# Edits to a minibinder against an Acinetobacter DUF2218 protein

The target is a DUF2218 domain-containing protein from Acinetobacter.

Target sequence: MSHTSQLIIETDNAEIIVKKLVNHWRHKMEITQQDNVSTIPFSETAHATLEFQATQLIATLHTEQAEDLDRLQNVVLVHLNRMAKQEFADNWQKVTA

Starting binder sequence: GYTEEEINDMVYLSVKRNLRYIYRKNGGRISESEIKKVIRKVFKKHAPDVEVLDIDVYVDGGFVEATVYVIDPDGEYLEVLLVMNLDPYDEY

Computed backbone of the complex, before any changes:
């Protein structure tokens, strides 16, 4: 019973936004990075991936508990807004089979 | 020389600890001037072979973003990015 959602942000600044997030979170948890994807392990049962591209930042959030999904969606968006110094739209889309 | 990440690791905890102290003592406030002074002091103590050229600070409440412009001991220019939240109740 897993829950996945995705937020796609149109930005030319995806790489620096992810760099700021990684610099912040790597002192709180063990971040793994491969190519343009960073994995943020909020807990043993919840993680996000942050992928930077030339014109997009793609955040994907995976949780085992449904109640964690809404809470962590807000955590991720608030931090994206903070690092980008702007407010992105809350357009999380659930990923279905 | 050093990488940005190595310099970051040398100074981060001491910077965060000192800034949190000032932030709490000031009743949940801290200025750019106070942040820059702490960063210069911590670099002098924990990264003395790294020369600090300048510091740009963004602060919003307890959120701090500092870019520290440095020369490492091999003469290489680096930008050290310190990002932290000073609020004691911030889980993330």
């Amino acid at each position: 019973m897993s829950h996945t959602s995705q937020l796609i942000i149109e930005t030319d600044n995806a790489e620096i936004i992810v760099k700021k997030l990684v610099n912040h979170w790597r002192h709180k948890m063990e971040i793994t990075q491969q190519d343009n994807v960073s994995t943020i392990p909020f807990s043993e049962t919840a993680h996000a991936t942050l992928e930077f591209q030339a014109t997009q930042l793609i955040a994907t959030l995976h949780t085992e508990q449904a109640e964690d999904l809404d809470r962590l969606q807000n955590v991720v968006l608030v931090h994206l807004n903070r690092m980008a110094k702007q407010e992105f739209a809350d357009n999380w889309q659930k990923v279905t089979a | 020389g050093y990488t940005e990440e190595e310099i970051n690791d040398m100074v981060y905890l001491s910077v965060k600890r000192n800034l949190r102290y000032i932030y709490r003592k000031n009743g949940g406030r801290i200025s750019e001037s106070e942040i820059k002074k702490v960063i210069r002091k911590v670099f002098k103590k924990h990264a003395p072979d790294v020369e600090v050229l300048d510091i740009d600070v963004y602060v919003d409440g307890g959120f701090v973003e500092a870019t520290v412009y440095v020369i490492d001991p091999d003469g290489e220019y680096l930008e050290v990015l310190l990002v932290m939240n000073l609020d004691p109740y911030d889980e993330y």

Every structure and binding outcome described here comes from computation, not from experimental measurement.

## Trial 1: Y12F

Introduced into the starting design, Y12F is predicted to leave binding essentially unchanged. The binder's Y12, in helix 1, rests against target H27, and phenylalanine does the same. Despite small shifts in neighbouring contacts, this suggests that the hydroxyl is dispensable. The starting sequence remains the working design.

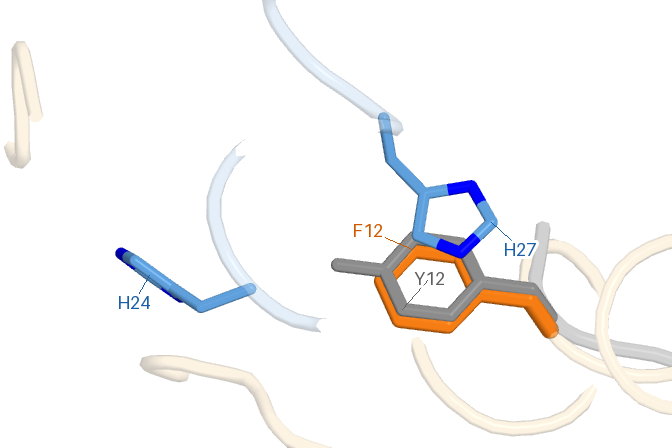
Y12F beside target H24 and H27, with the old side chain in gray, the new one in orange and target residues in blue. Each close-up shows one of several predicted models, with close polar atoms joined by dashes; the discussion ignores those that don't recur across predictions.

## Trial 2: E5D+E91P

Variant E5D+E91P behaves as an improved binder in the prediction. In helix 1, the shorter D5 still lies against target R26 but loses the salt bridge that E5 made. Loop position 91 remains peripheral, grazing target K28. Elsewhere, binder E4 gains a salt bridge with target K19, and the backbones of binder L81 and V83 gain hydrogen bonds to target N23. These may outweigh the losses, though neither edit can be credited alone. Both enter the working design.

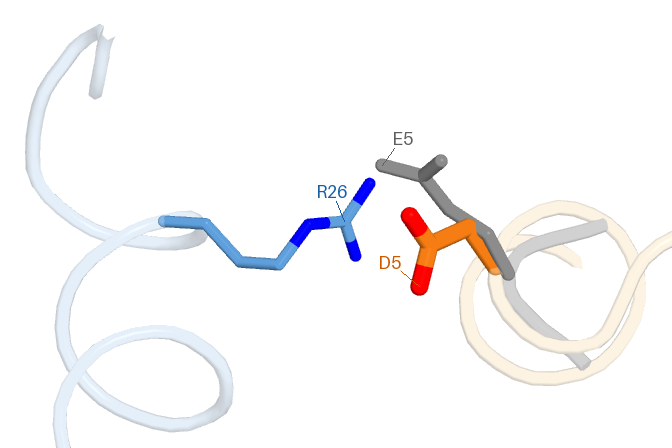
E5D beside target R26.

## Trial 3: Y58L+L81A

The Y58L+L81A mutant should bind less avidly than the working design. In strand 1, leucine preserves the contact of Y58 with target K85. In strand 3, L81 spans target K19, K20 and N23 and makes a backbone hydrogen bond to N23, whereas alanine retains only side-on contact with N23. Lost coverage of the lysines' hydrocarbon stems is a plausible cause, although Y58L may contribute. Neither edit is kept.

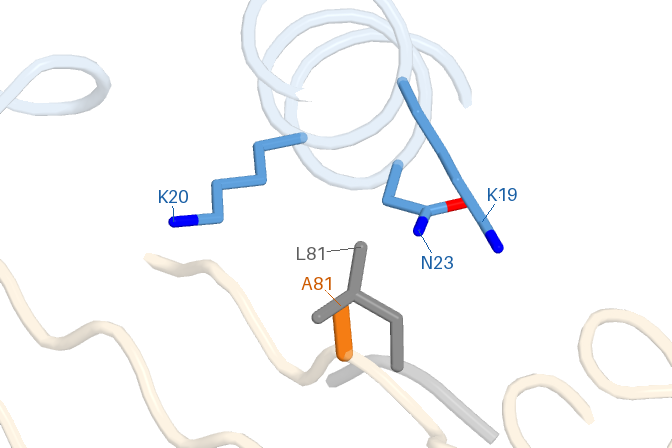
L81A with target K19, K20 and N23.

## Trial 4: E4K+M84W

Predicted binding after E4K+M84W is worse than that of the working design. The binder's E4 forms a salt bridge with target K19, while lysine, now sharing its partner's charge, finds no stable contact. In strand 3, tryptophan only brushes target H24, as M84 does, and the adjacent binder V83 loses its hold on target N23. Either the charge reversal or the added bulk could be responsible, and both are dropped.

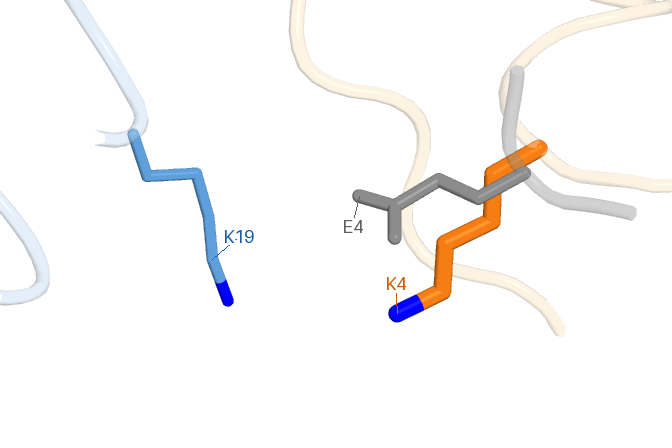
E4K near target K19.

## Trial 5: Y12E+E65L

Y12E+E65L is likely to be strongly detrimental to binding. E12 stays against target H27, adding a hydrogen bond to it and a salt bridge with target R26. In strand 2, L65 touches target K20, M83 and K85 but cannot reproduce the salt bridges from E65 to both lysines. The new contacts apparently fail to compensate for losing that charge pairing, the aromatic ring at position 12, or both. The working design is unchanged.

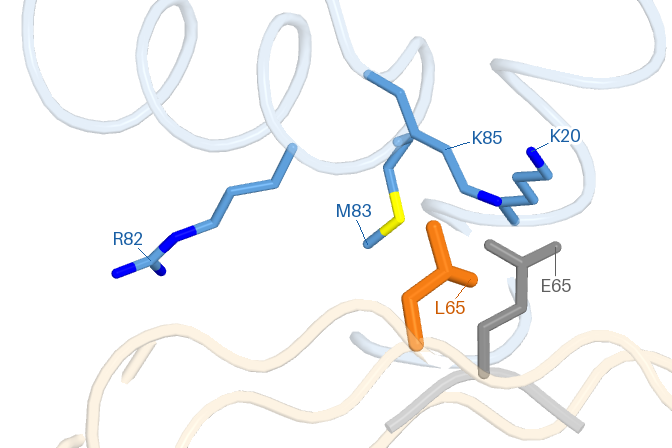
E65L among target K20, R82, M83 and K85.

## Trial 6: L81M+V83Y

Computed affinity after L81M+V83Y stands far below that of the working design. The original strand 3 pair covers target K19, K20, N23, H24 and M83. With methionine and tyrosine, the binder cannot be placed reliably, so no new contacts can be read. Tyrosine may be too large for the space that valine fills, but the edits are not separated. Both are discarded.

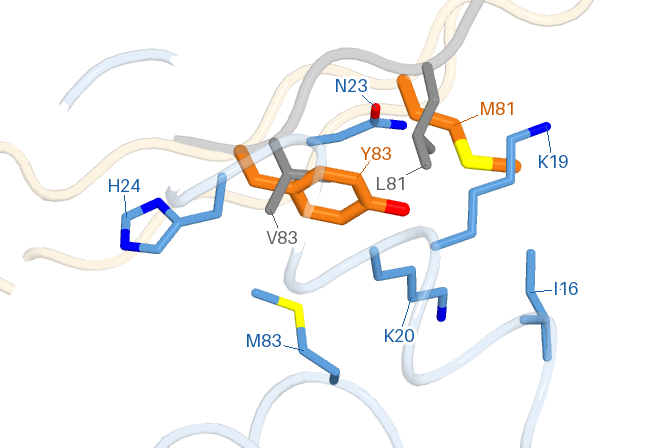
V83Y and L81M with target I16, K19, K20, N23, H24 and M83.

## Trial 7: M84L+N85D

Swapped into the working design, M84L+N85D does not appreciably alter predicted binding. Both original strand 3 residues make only marginal contact with the target. L84 loses its light touch on target H24, while D85 gains a salt bridge with target R82. An ion pair at the edge of an interface competes with water, which may explain the lack of net gain. The edits are not carried forward.

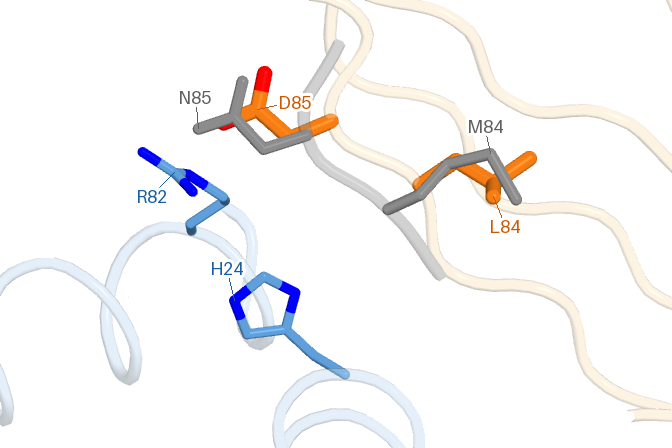
N85D and M84L near target H24 and R82.

## Trial 8: L81T

Variant L81T is modelled as a compromised binder. Threonine only grazes target N23, giving up leucine's contacts with target K19 and K20 and its backbone hydrogen bond. Binder V83 also loses its contacts with K20 and N23. This single edit suggests that leucine's reach and nonpolar surface help seat the whole strand against the target helix. L81 stays.

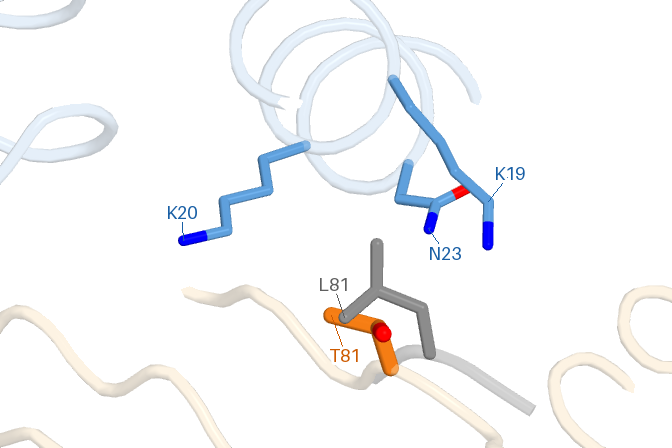
L81T with target K19, K20 and N23.

## Trial 9: E65R

The E65R mutant should bind far less avidly than the working design. E65 bridges target K20 and K85, and with arginine in its place the prediction yields no dependable binding arrangement. A positive charge between two lysines is probably repelled, besides forfeiting both salt bridges. Together with trial 5, this points to a need for an acid here. E65 is retained.

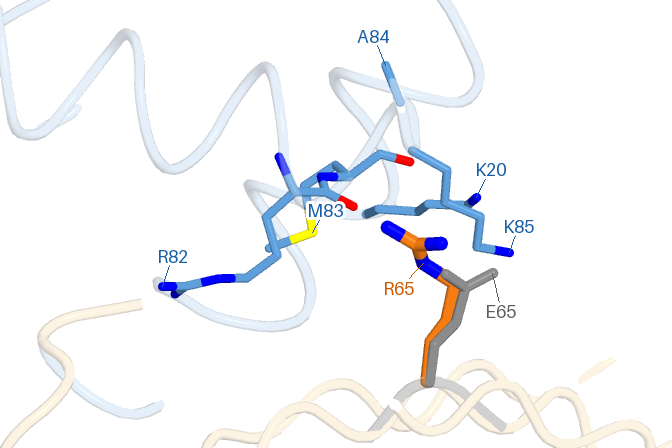
E65R, laid onto the earlier design's pose, with target K20, R82, M83, A84 and K85.

## Trial 10: D5L+E51R

Modelled binding after D5L+E51R is far better than that of the working design. D5 lies against target R26, whereas L5 touches it only lightly in this model. Position 51, in strand 1, has no persistent target contact as either glutamate or arginine. The contacts therefore do not explain the gain. Leucine favors helices more than aspartate does and may steady helix 1, but its share is unknown. Both edits join the working design.

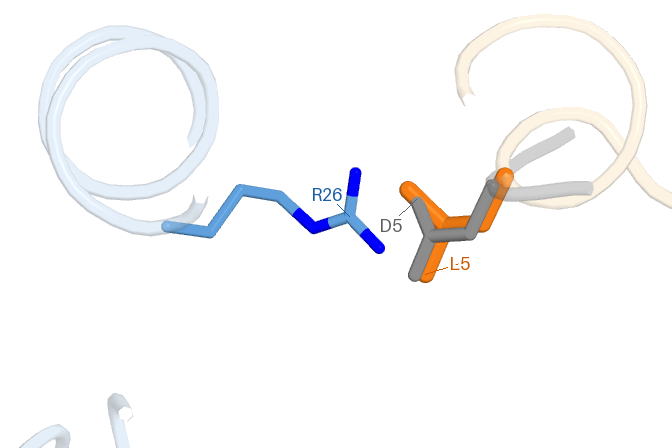
D5L beside target R26.

## Trial 11: L81N+L82S

L81N+L82S is expected to be highly detrimental to binding. N81 keeps only leucine's contact with target K20, and S82 loses the faint contact of L82 with target N23. Because side chains alternate along a strand, binder L82 probably faces the binder's own core. Two polar replacements could thus weaken both the interface and the fold supporting it. Neither is adopted.

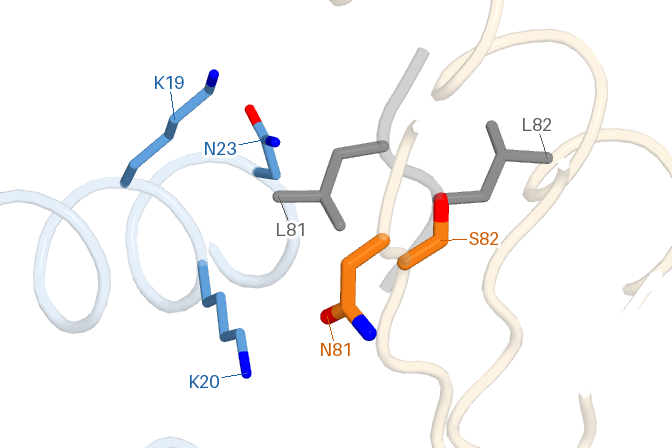
L81N and L82S with target K19, K20 and N23.

## Trial 12: L5A+E65A

Predicted affinity after L5A+E65A falls far below that of the working design. A5 skims target R26 much as L5 does. A65, however, loses all steady contact, including the salt bridges to target K20 and K85, and binder E4 loses its bridge to target K19. Removal of the acid at position 65 is the likelier cause, in line with trials 5 and 9, although L5A is not tested alone. Both edits are set aside.

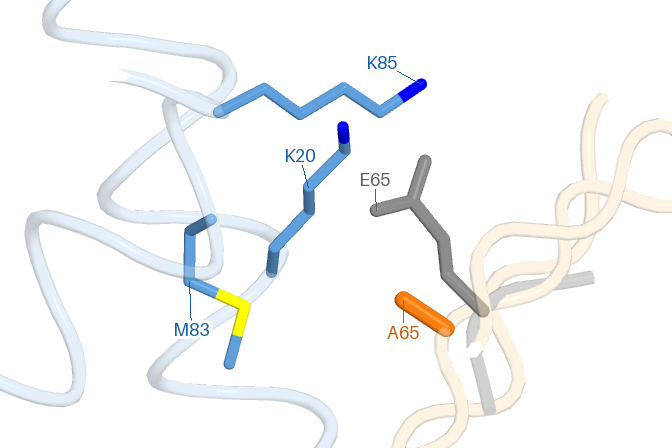
E65A with target K20, M83 and K85.

## Trial 13: P91A

Placed in the working design, P91A impairs predicted binding. Proline and alanine both make only glancing contact with target K28, and binder D90 even gains a backbone hydrogen bond to it, so the contacts offer no clear explanation. Proline may restrain the loop leading to the binder's terminal Y92, which engages the target extensively. P91 is kept.

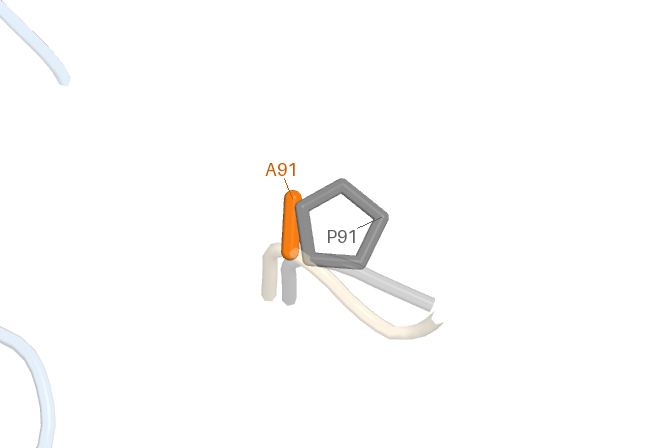
P91A, with no target residue close enough to be drawn.

## Trial 14: L81Q+V83F

Variant L81Q+V83F behaves as a poorer binder in the model. Q81 keeps the backbone hydrogen bond to target N23 but loses leucine's packing against target K19, K20 and N23. F83 touches the same target residues as valine (K20, N23, H24 and M83) without its backbone hydrogen bond. The larger ring thus reaches no new partner, and the loss of leucine may again be costly. The working design stands.

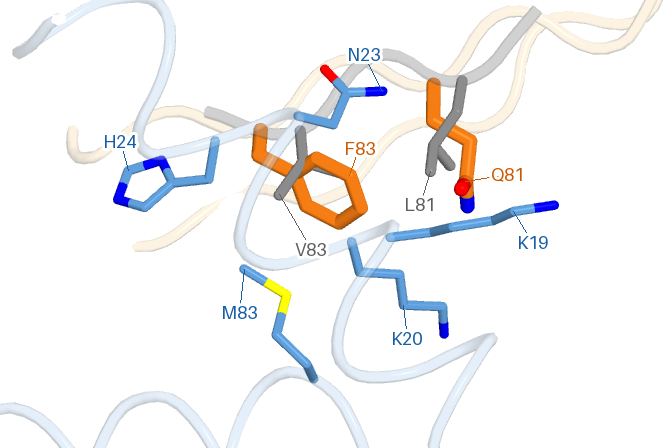
V83F and L81Q with target K19, K20, N23, H24 and M83.

## Trial 15: D9R+Y92F

The D9R+Y92F mutant should bind much less avidly than the working design. In helix 1, D9 forms a salt bridge with target R26, whereas R9 makes no lasting contact. F92 preserves tyrosine's packing against target F42, L72 and V75 and its backbone hydrogen bonds to target H24, W25 and H79, but loses the hydrogen bond to target R71. Placing one arginine near another is a plausible liability, though the missing hydroxyl may also matter. Neither edit is retained.

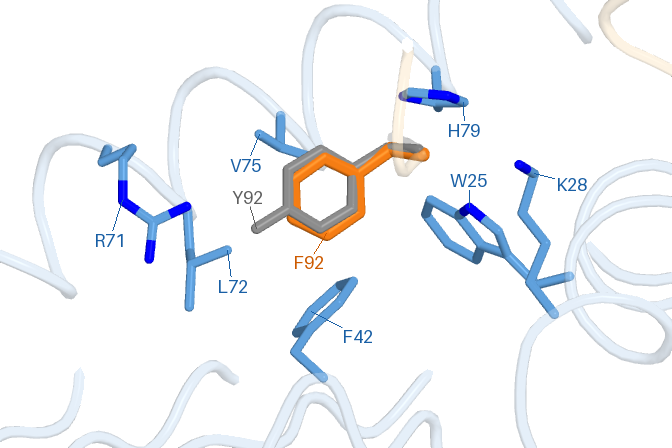
Y92F among target W25, K28, F42, R71, L72, V75 and H79.

## Trial 16: L82R

Computed binding after L82R is far worse than that of the working design. The binder's L82 has only a fleeting contact with target N23, yet the arginine variant has no reliably modelled position on the target. As in trial 11, the likely explanation is structural: a polar or charged side chain facing the binder's core could distort strand 3. L82 stays.

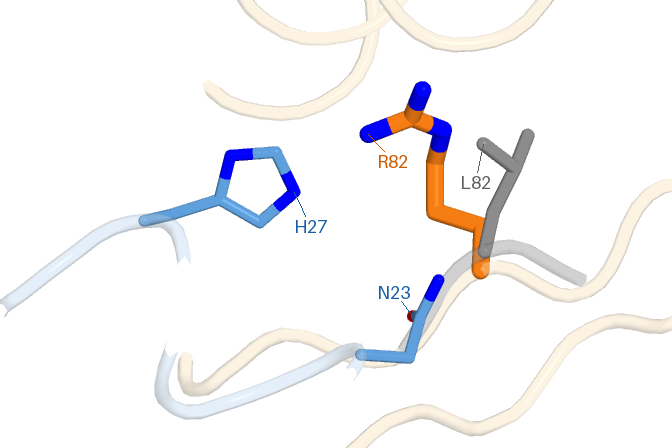
L82R near target N23 and H27.

## Trial 17: Y12D+M84Q

Y12D+M84Q is likely to be very detrimental to binding. D12 still contacts target H27, and Q84 loses methionine's marginal contact with target H24. Binder L81 and V83 both lose their backbone hydrogen bonds to target N23, suggesting that strand 3 shifts. Phenylalanine at 12 and leucine at 84 were tolerated earlier, so one or both sites may need a largely nonpolar side chain. Both edits are dropped.

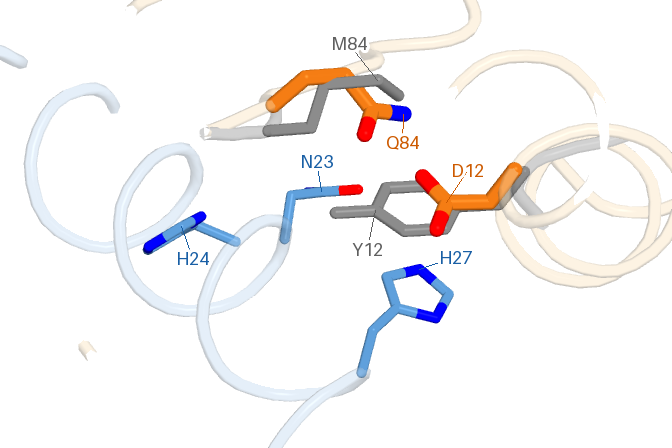
Y12D and M84Q with target N23, H24 and H27.

## Trial 18: R24L

Predicted affinity after R24L stands above that of the working design. Neither arginine nor leucine at this helix 1 position contacts the target consistently. A like-charge approach between binder R20 and target K28 disappears, but it also vanishes in several poorer variants and cannot explain the gain alone. Removing a positive charge may suit this basic surface, or leucine may stabilize the binder. The edit is carried forward.

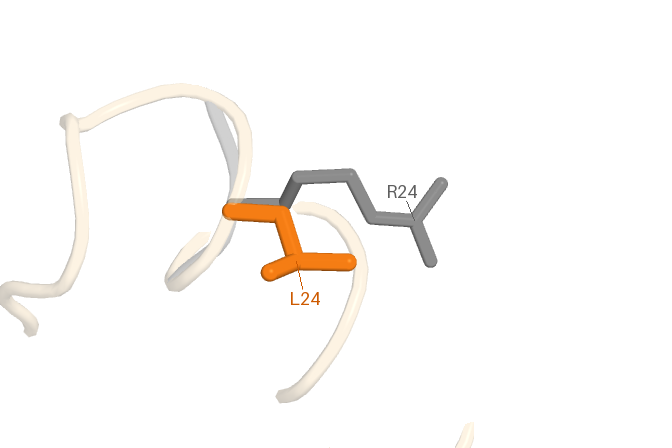
R24L, with no target residue near enough to be shown.

## Final design and what the predictions favor

The best design carries E5L+R24L+E51R+E91P relative to the start. It is predicted to bind far better than the starting design, with a confidently modelled interface.

Final binder sequence: GYTELEINDMVYLSVKRNLRYIYLKNGGRISESEIKKVIRKVFKKHAPDVRVLDIDVYVDGGFVEATVYVIDPDGEYLEVLLVMNLDPYDPY

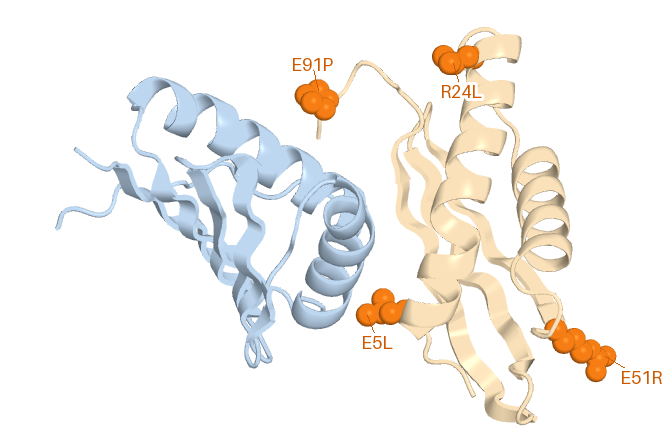
The whole final complex, with the target in pale blue, the binder in pale orange and side chains that differ from the start as orange spheres.

The predictions favor a binder that meets the target's basic residues with well-placed acids. The clearest case is binder E65, between target K20 and K85. Binder E4 and D9, paired with target K19 and R26, also appear worth keeping, although their reversals were tested only alongside other edits.

Nonpolar contacts carry much of the rest. The models favor leucine at binder position 81, across target K19, K20 and N23, with a compact valine at 83 and an aromatic ring at 12 against target H27. Binder Y92 sits against target F42, L72 and V75 and hydrogen-bonds to target R71. Binder Y58 and F63 cover target K85, R82 and M83, but their individual importance is untested. At the margins and away from the interface, the favored binder residues are L24, L82 and P91, together with the L5 and R51 pair, probably acting largely through the binder's own structure.

The predictions argue against positive charges facing the target's lysines and arginines, small or polar residues at binder position 81, polar residues at 82 and, less certainly, large rings at 83. An added salt bridge does not by itself signal better predicted binding.